Tuning a minibinder against a YlbF family regulator

The target, a YlbF family regulator from Bacillota (possibly a single domain of it): MFFEFKEGSFLALIEKAKELGREIKNSSEYQDLKKKEQGLSDDPEAKEILEQVQQVQQQLESAQNMGMQPDQEQINQFNELRQQMHQNDTVSAFAQAQQDLNELMKQVNQAITDGIEEASEDTE

The starting minibinder, 92 residues long: MSKEEEEEEKKVKEKIRKLRLLFYMLQGDLYNVKKSGMNEKEFEKIMSNLQLLLQEVEHVYRKVKRKGMSKELEKQLARIIKMIKRAIKEAQ

Co-folded model of the target and the binder:
Amino acid sequence: MFFEFKEGSFLALIEKAKELGREIKNSSEYQDLKKKEQGLSDDPEAKEILEQVQQVQQQLESAQNMGMQPDQEQINQFNELRQQMHQNDTVSAFAQAQQDLNELMKQVNQAITDGIEEASEDTE
Amino acid sequence: MSKEEEEEEKKVKEKIRKLRLLFYMLQGDLYNVKKSGMNEKEFEKIMSNLQLLLQEVEHVYRKVKRKGMSKELEKQLARIIKMIKRAIKEAQ
């Protein structure tokens, strides 16, 4: 098969992708997320709030699956519990750290796209 | 089930809890933006974060299916995927 050179190109691409992954792991955004994950795992109040949100969500989903209108009091309770999640410092710090990493990943994805398109522009 | 397989399943369970929490936070963000008047920049950021979350949950779902982990984990991930897709559709 005359595509043996193509196989070597594929392996080099994969190695570059792994290098990128290692650099993402070294970023302050990734390291901060790992710290906030530990804080979340150590917070029993955050666990309790999450369990309550899940319970109410299940009740709302059950009613919907039976073709019933959502109970407005349960909807209000669900939204109130989600607001309690936002007010919890540990949960908020974790969510913010994830959003910061998401922003980094968007920039990485744009840079990949830019690299592909720069080769196509060919205006030196 | 080997000790390595038990440890990997435990990590997936922890990941599912974190992914579910992130979804509930984004739902709350979306609710708050709608109540305070739509801020287009904040809305687009929330939608972008929902799309990224969906990609991550789908990735974990494929991993759980490929490795033949428990059906309970598969069902939890499938439900989260449906909830995220519905939230995205209803917000648009």

The site lay across the target's helices. It included a hydrophobic patch formed by L40, L50, V53, M85, V91 and F94, along with polar and charged residues such as E37, Q57, R82, N102 and K106. The binder's first helix ran along the patch, its second met target N102, and its third reached target Q64.

All structures and binding effects here were computed, and none was measured. Each variant added one or more swaps to the parent sequence, meaning the best design up to that point. Swaps always refer to the binder.

1. The predicted binding outcome for R20V+D29A, against the starting parent sequence, was a large loss. On the binder's first helix, R20 had rested against target Q54, and D29 had hydrogen-bonded to target H86. Valine lacks arginine's reach and alanine cannot make that bond. The variant had no reliable modelled placement, and either swap, or both, could have been responsible.

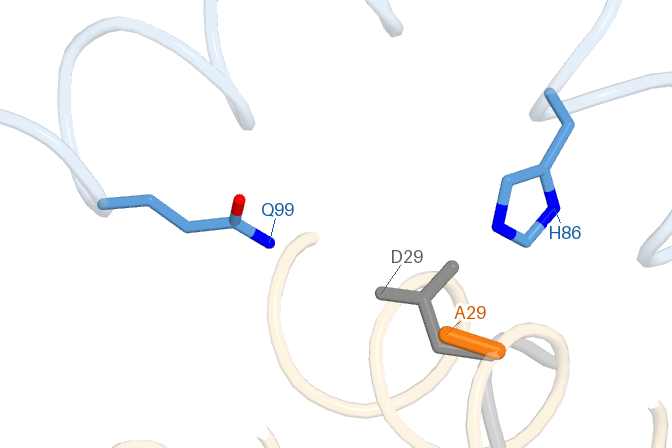
D29A overlaid on the parent's pose near target H86 and Q99, with the old side chain in gray, the new one in orange and target residues in blue. Throughout, dashed lines are the polar contacts of just the one model drawn; the text follows the consensus of the predictions, so the two can differ.

2. With L21I, the complex was predicted to be less stable. Binder L21 had reached from the first helix into the hydrophobic patch, touching target L40, L50, M85, V91 and F94. Isoleucine kept only L50 and F94, and neighboring binder residues lost contacts too, although new ones appeared farther away. The two side chains are the same size, so isoleucine's branch near the backbone probably made it a poorer fit.

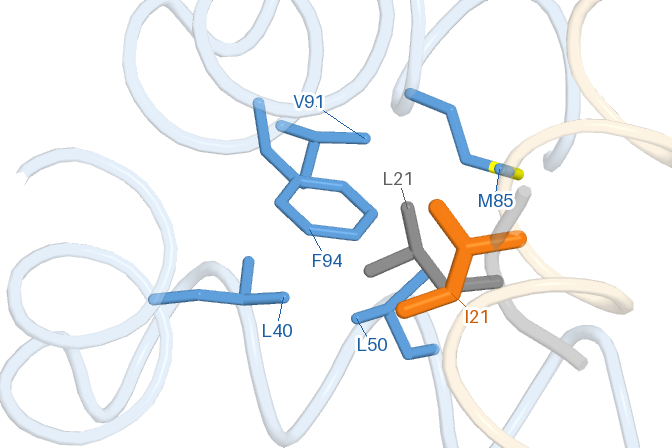
L21I among target L40, L50, M85, V91 and F94.

3. The L21Q variant was expected to bind far more weakly than the parent sequence. It put a polar amide where leucine had met target L50, M85 and F94, and no dependable bound arrangement emerged. Burying an amide without hydrogen-bond partners is costly, which likely explains the result.

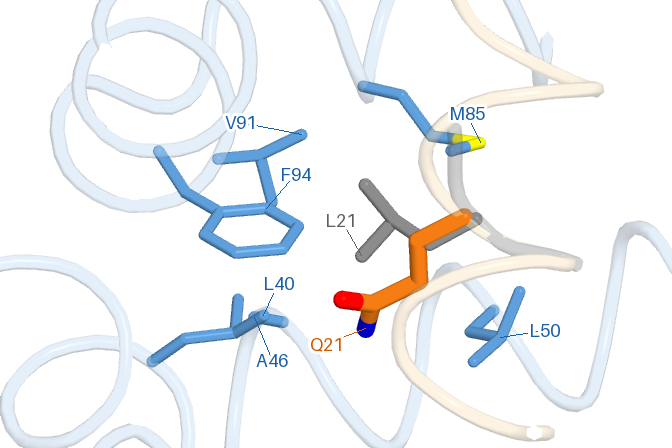
L21Q overlaid on the parent's pose, with target L40, A46, L50, M85, V91 and F94.

4. For M25Y, the computed outcome was a wash. Binder M25, one helical turn beyond L21, had lain against target M85, H86, V91 and A95. Tyrosine kept those neighbors and traded a backbone hydrogen bond with target H86 for a bond to target S92, while binder Y24 and Y31 each gave up some contact. There seemed to be room for a ring but no net benefit, and methionine stayed.

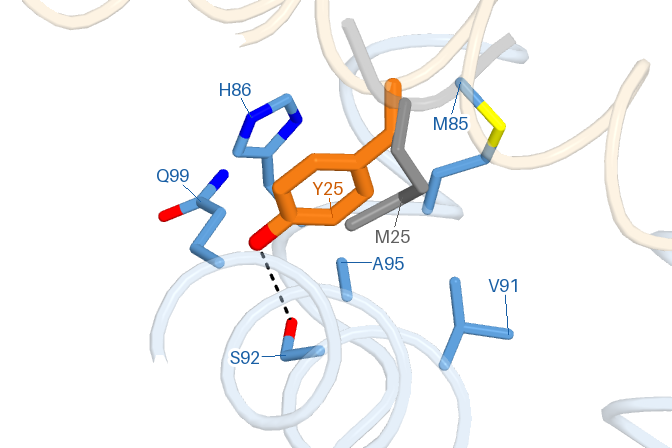
M25Y beside target M85, H86, V91, S92 and A95.

5. Adding K18A+Y31E made the modelled complex much less stable. Binder K18 had formed a salt bridge with target E37 and leaned on target F94, while Y31, farther along the first helix, had touched target N79. The variant could not be placed with confidence. Losing lysine's charge and long hydrocarbon stem was a plausible cause, but so was replacing the aromatic ring with an acid.

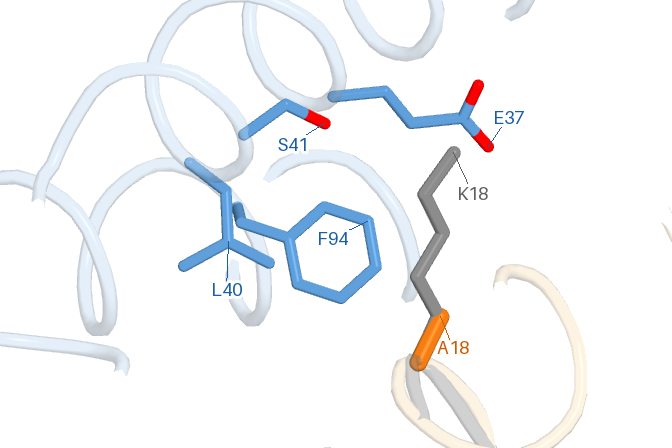
K18A overlaid on the parent's pose, with target E37, L40, S41 and F94.

6. Y24V was expected to bind more tightly than the parent sequence. The tyrosine on the first helix had spread across target L50, V53, Q54, Q57 and M85. Valine kept V53, Q57 and M85 and picked up target F78. Nearby, binder R20 gained target Q57 and a salt bridge to target E61, binder K18 replaced L21 against target L40, and binder M25 lost some packing. A compact hydrophobic side chain may have let the helix settle more favorably. Y24V was carried forward into the parent sequence.

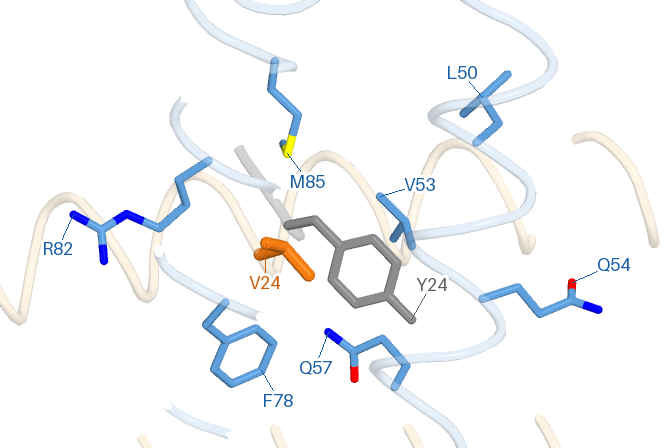
Y24V among target L50, V53, Q54, Q57, F78 and M85.

7. Against this new parent sequence, N49T gave a large predicted loss. Binder N49, on the second helix, had hydrogen-bonded to target N102 and K106. Threonine only grazed target Q99 and N102, and binder K18 and V24 also lost contacts. Its short, branched side chain probably could not span the gap that asparagine's amide had bridged.

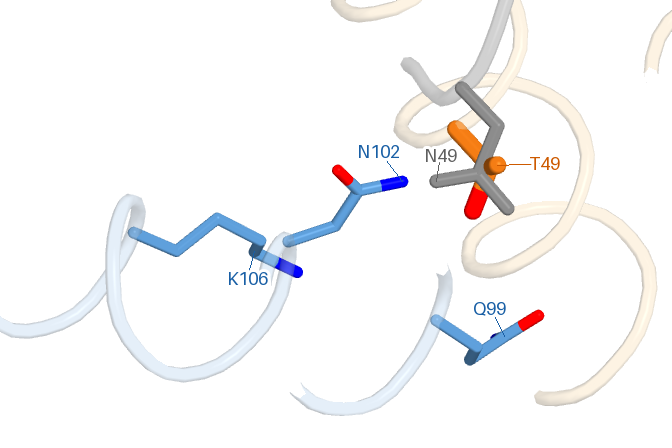
N49T facing target Q99, N102 and K106.

8. With V24E+R86Q, the complex was computed to be far less stable. Binder V24 had sat among target V53, Q57, F78 and M85, and R86 on the third helix had touched target Q64. No trustworthy pose was found for the variant. A carboxylate in valine's largely hydrophobic surroundings seemed the likelier problem, though neither swap was tried alone.

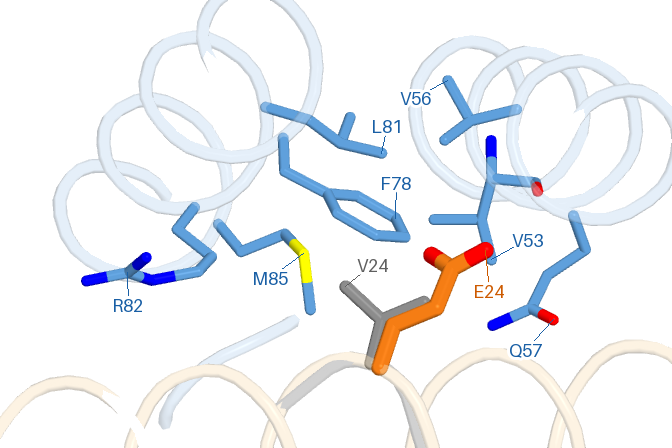
V24E overlaid on the parent's pose, with target V53, Q57, F78, L81 and M85.

9. L21Q, now on the parent sequence containing V24, was again expected to bind much more weakly. Here the leucine had contacted target L50, M85, V91 and F94, and glutamine once more left the binder without a convincing placement. The same result in both backgrounds suggested that this position needed a nonpolar side chain.

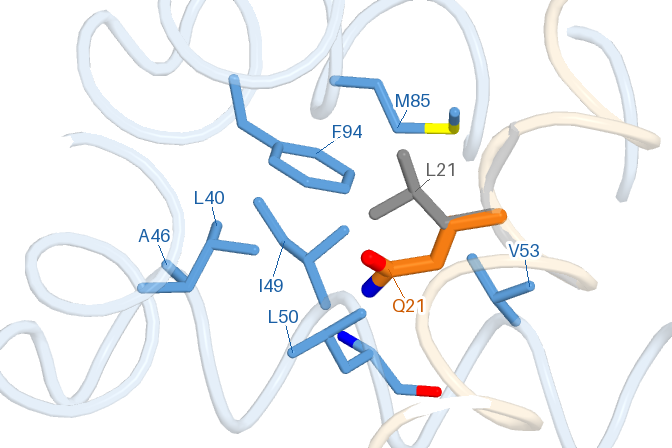
L21Q overlaid on the V24 parent's pose, with target L40, I49, L50, V53, M85 and F94.

10. The modelled outcome for N32L+S48T was a loss. At binder position 32 on the first helix, asparagine and leucine both merely brushed target R82. On the second helix, threonine stayed against target K106 but lacked serine's hydrogen bond to it. The missing bond may have mattered, as may a greasy side chain left with little to cover it, but the pair could not separate these effects.

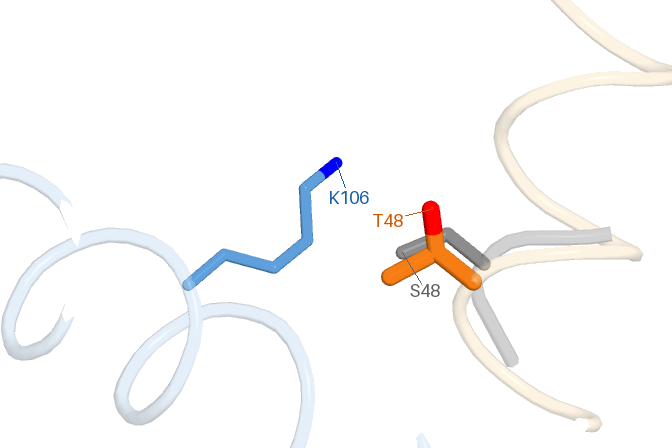
S48T next to target K106.

11. Once the binder acquired R20K, the predicted complex was less stable. Arginine had lain along target Q54 and Q57 and paired with target E61. Lysine made only a hydrogen bond to Q54, while binder R79 took over the E61 salt bridge and binder K18 lost target L40. Since the charge was unchanged, the cost probably came from reduced reach and packing.

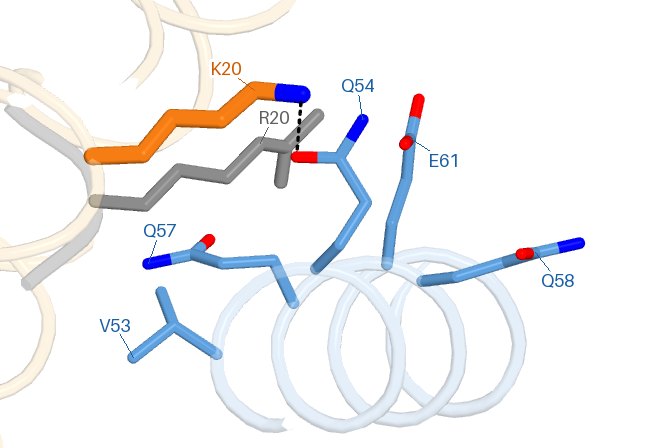
R20K near target V53, Q54, Q57, Q58 and E61.

12. The S48D variant was expected to bind about as tightly as the parent sequence. Aspartate stayed against target K106 and replaced serine's hydrogen bond with a salt bridge. Charged groups must give up favorable contacts with water to pair, which may have made this an even trade. The parent sequence kept S48.

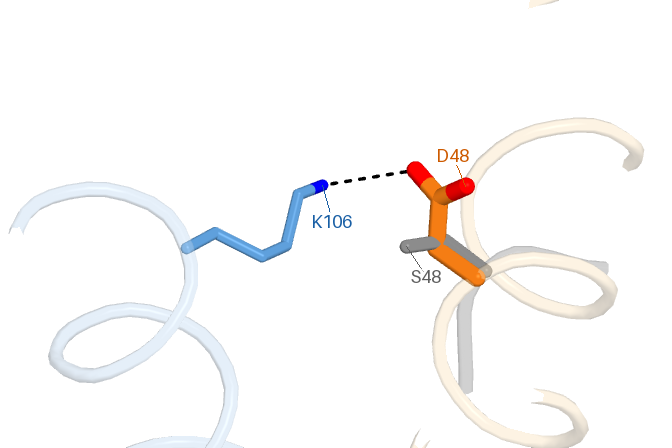
S48D next to target K106.

13. M25A produced a large computed loss. In this parent sequence, methionine had covered target M85 and A95, and with alanine no reliable bound pose remained. Given that tyrosine had been tolerated earlier, the position appeared to need hydrophobic bulk that a lone methyl group could not supply.

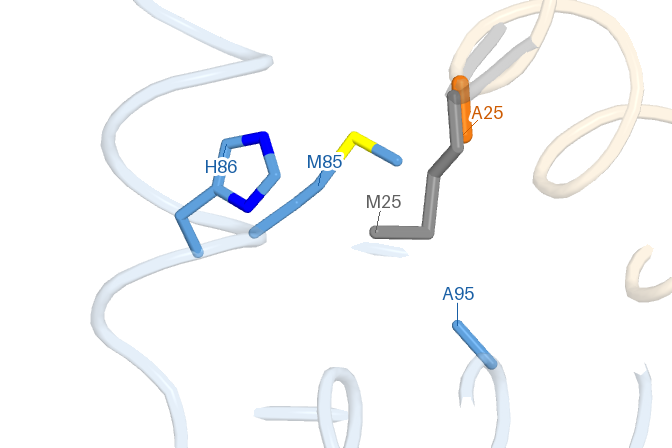
M25A overlaid on the parent's pose, with target M85, H86 and A95.

14. With R20Q+N49D, the modelled complex was about as stable as before. Glutamine hydrogen-bonded to target Q54 and, unlike lysine, stayed against target Q57, while binder R79 picked up target E61. Aspartate kept the bond to target N102 and formed a salt bridge with target K106, but sat near the like charge of target E103. Its asparagine-like shape may have preserved what threonine had lost. The swaps could also have offset each other, and neither was kept.

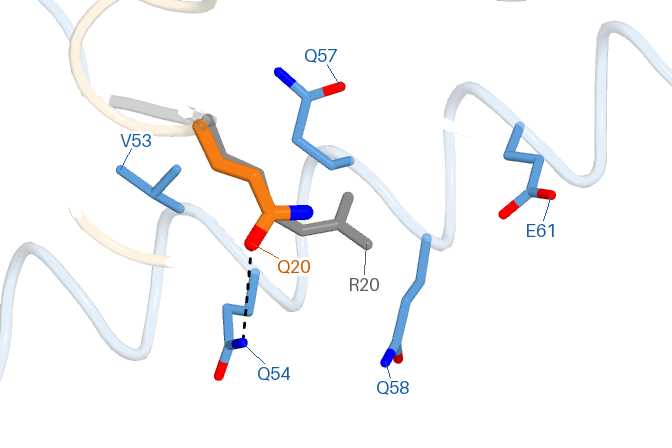
R20Q near target V53, Q54, Q57, Q58 and E61.

15. K45F+S48A was expected to weaken binding relative to the parent sequence. On the second helix, K45 had only skimmed target K106, and phenylalanine instead rested on target Q99. Alanine lost both the hydrogen bond and the packing that S48 had made with K106. As with N32L+S48T, the loss coincided with a missing polar link to that lysine, though a second swap clouded both cases.

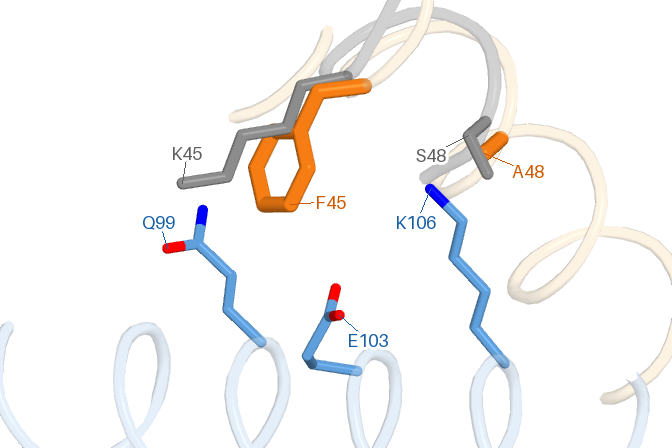
K45F+S48A with target Q99, E103 and K106.

16. The predicted result for F23N was a wash. Phenylalanine on the first helix had scarcely reached target Q57, whereas asparagine hydrogen-bonded to it. Meanwhile, binder R20 lost its salt bridge to target E61, binder K15 approached the like-charged target K34, and packing shifted around the patch. These changes may have cancelled out, and the swap was not adopted.

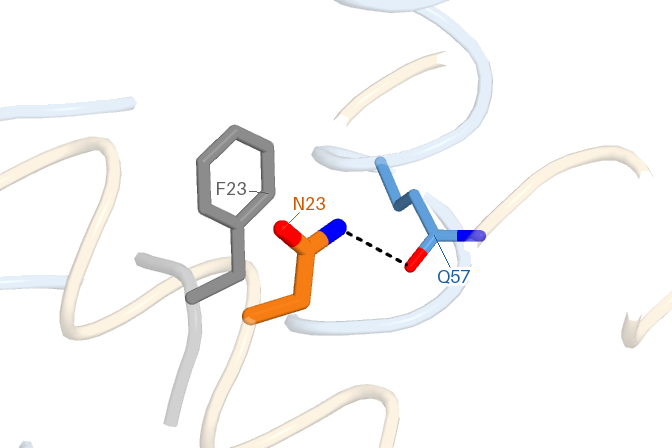
F23N beside target Q57.

17. Adding M25L+N32D made the computed complex more stable. Leucine held on to target M85 while letting go of target A95, and aspartate turned a glancing contact with target R82 into a salt bridge. Binder Q27 gained target F78, binder L52 gained target M105, and binder R79 replaced R20 as the partner of target E61. The new charge pair was an appealing explanation, but leucine's fit could also have contributed. Both swaps entered the parent sequence.

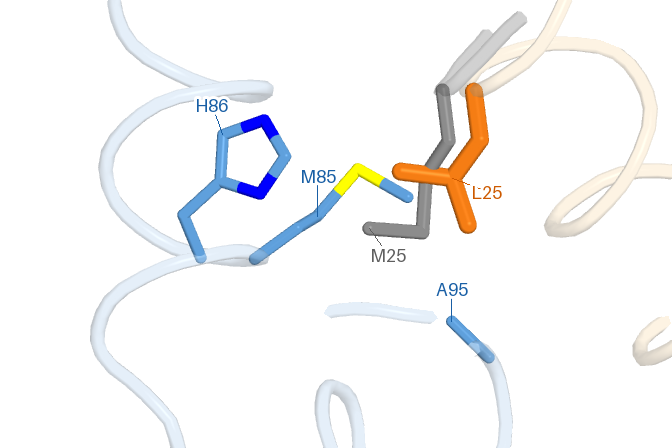
M25L beside target M85, H86 and A95.

18. The L52F variant was expected to bind about as tightly as this parent sequence. Leucine on the second helix had touched target N102 and M105. Phenylalanine kept both and added target K106, but binder N49 lost a hydrogen bond to target Q99. The extra packing may simply have balanced that loss, and L52 stayed.

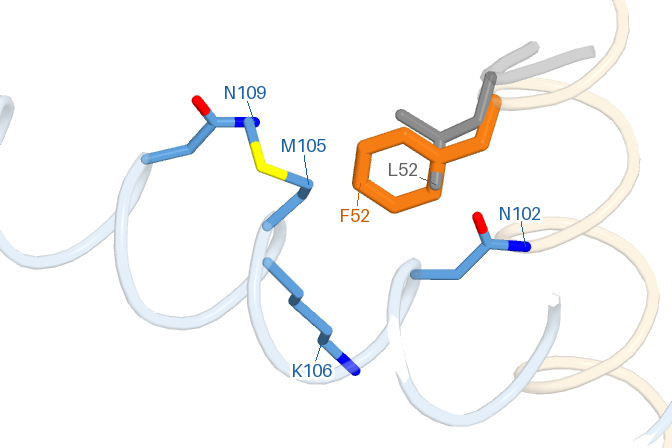
L52F among target N102, M105, K106 and N109.

The best design overall carried Y24V+M25L+N32D. It had a confidently modelled interface and was predicted to bind better than the starting design.

Its sequence: MSKEEEEEEKKVKEKIRKLRLLFVLLQGDLYDVKKSGMNEKEFEKIMSNLQLLLQEVEHVYRKVKRKGMSKELEKQLARIIKMIKRAIKEAQ

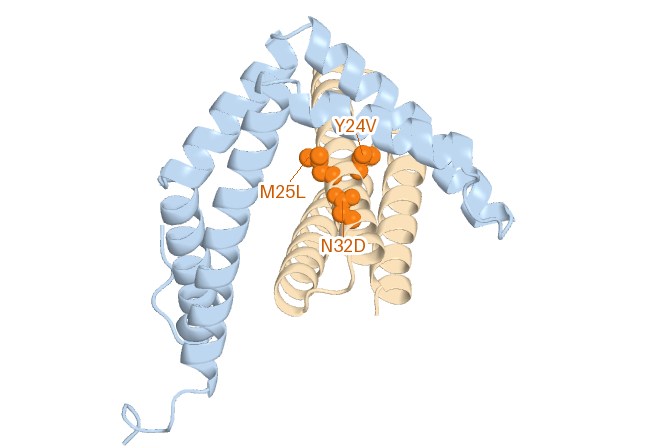
The whole final complex, with the target in pale blue, the binder in pale orange and the side chains changed by Y24V+M25L+N32D as orange spheres.

For this target, the predictions favored a first helix with well-fitted hydrophobic side chains at binder positions 21, 24 and 25. Leucine suited position 21, against target L50, M85, V91 and F94. Compact valine did better than tyrosine at 24, beside target V53 and F78. Position 25 accepted methionine or tyrosine against target M85, and leucine as part of a favorable pair.

Around that core, the favored designs matched the target's polar groups. Binder K18 paired with target E37, and D32 with target R82, though neither was tested alone. Position 20 seemed to need a side chain that lay along target Q57, more than it needed a salt bridge to target E61. On the second helix, serine or aspartate at 48 kept a polar link to target K106, while asparagine at 49, or possibly aspartate, engaged target N102 and K106.

The predictions argued against isoleucine or glutamine at binder position 21, alanine at 25, threonine at 49 and lysine at 20. Less directly, they also argued against a charge at 24 and against breaking the polar link at 48. Swaps that looked conservative were often costly, and a new hydrogen bond or salt bridge did not by itself ensure a predicted gain.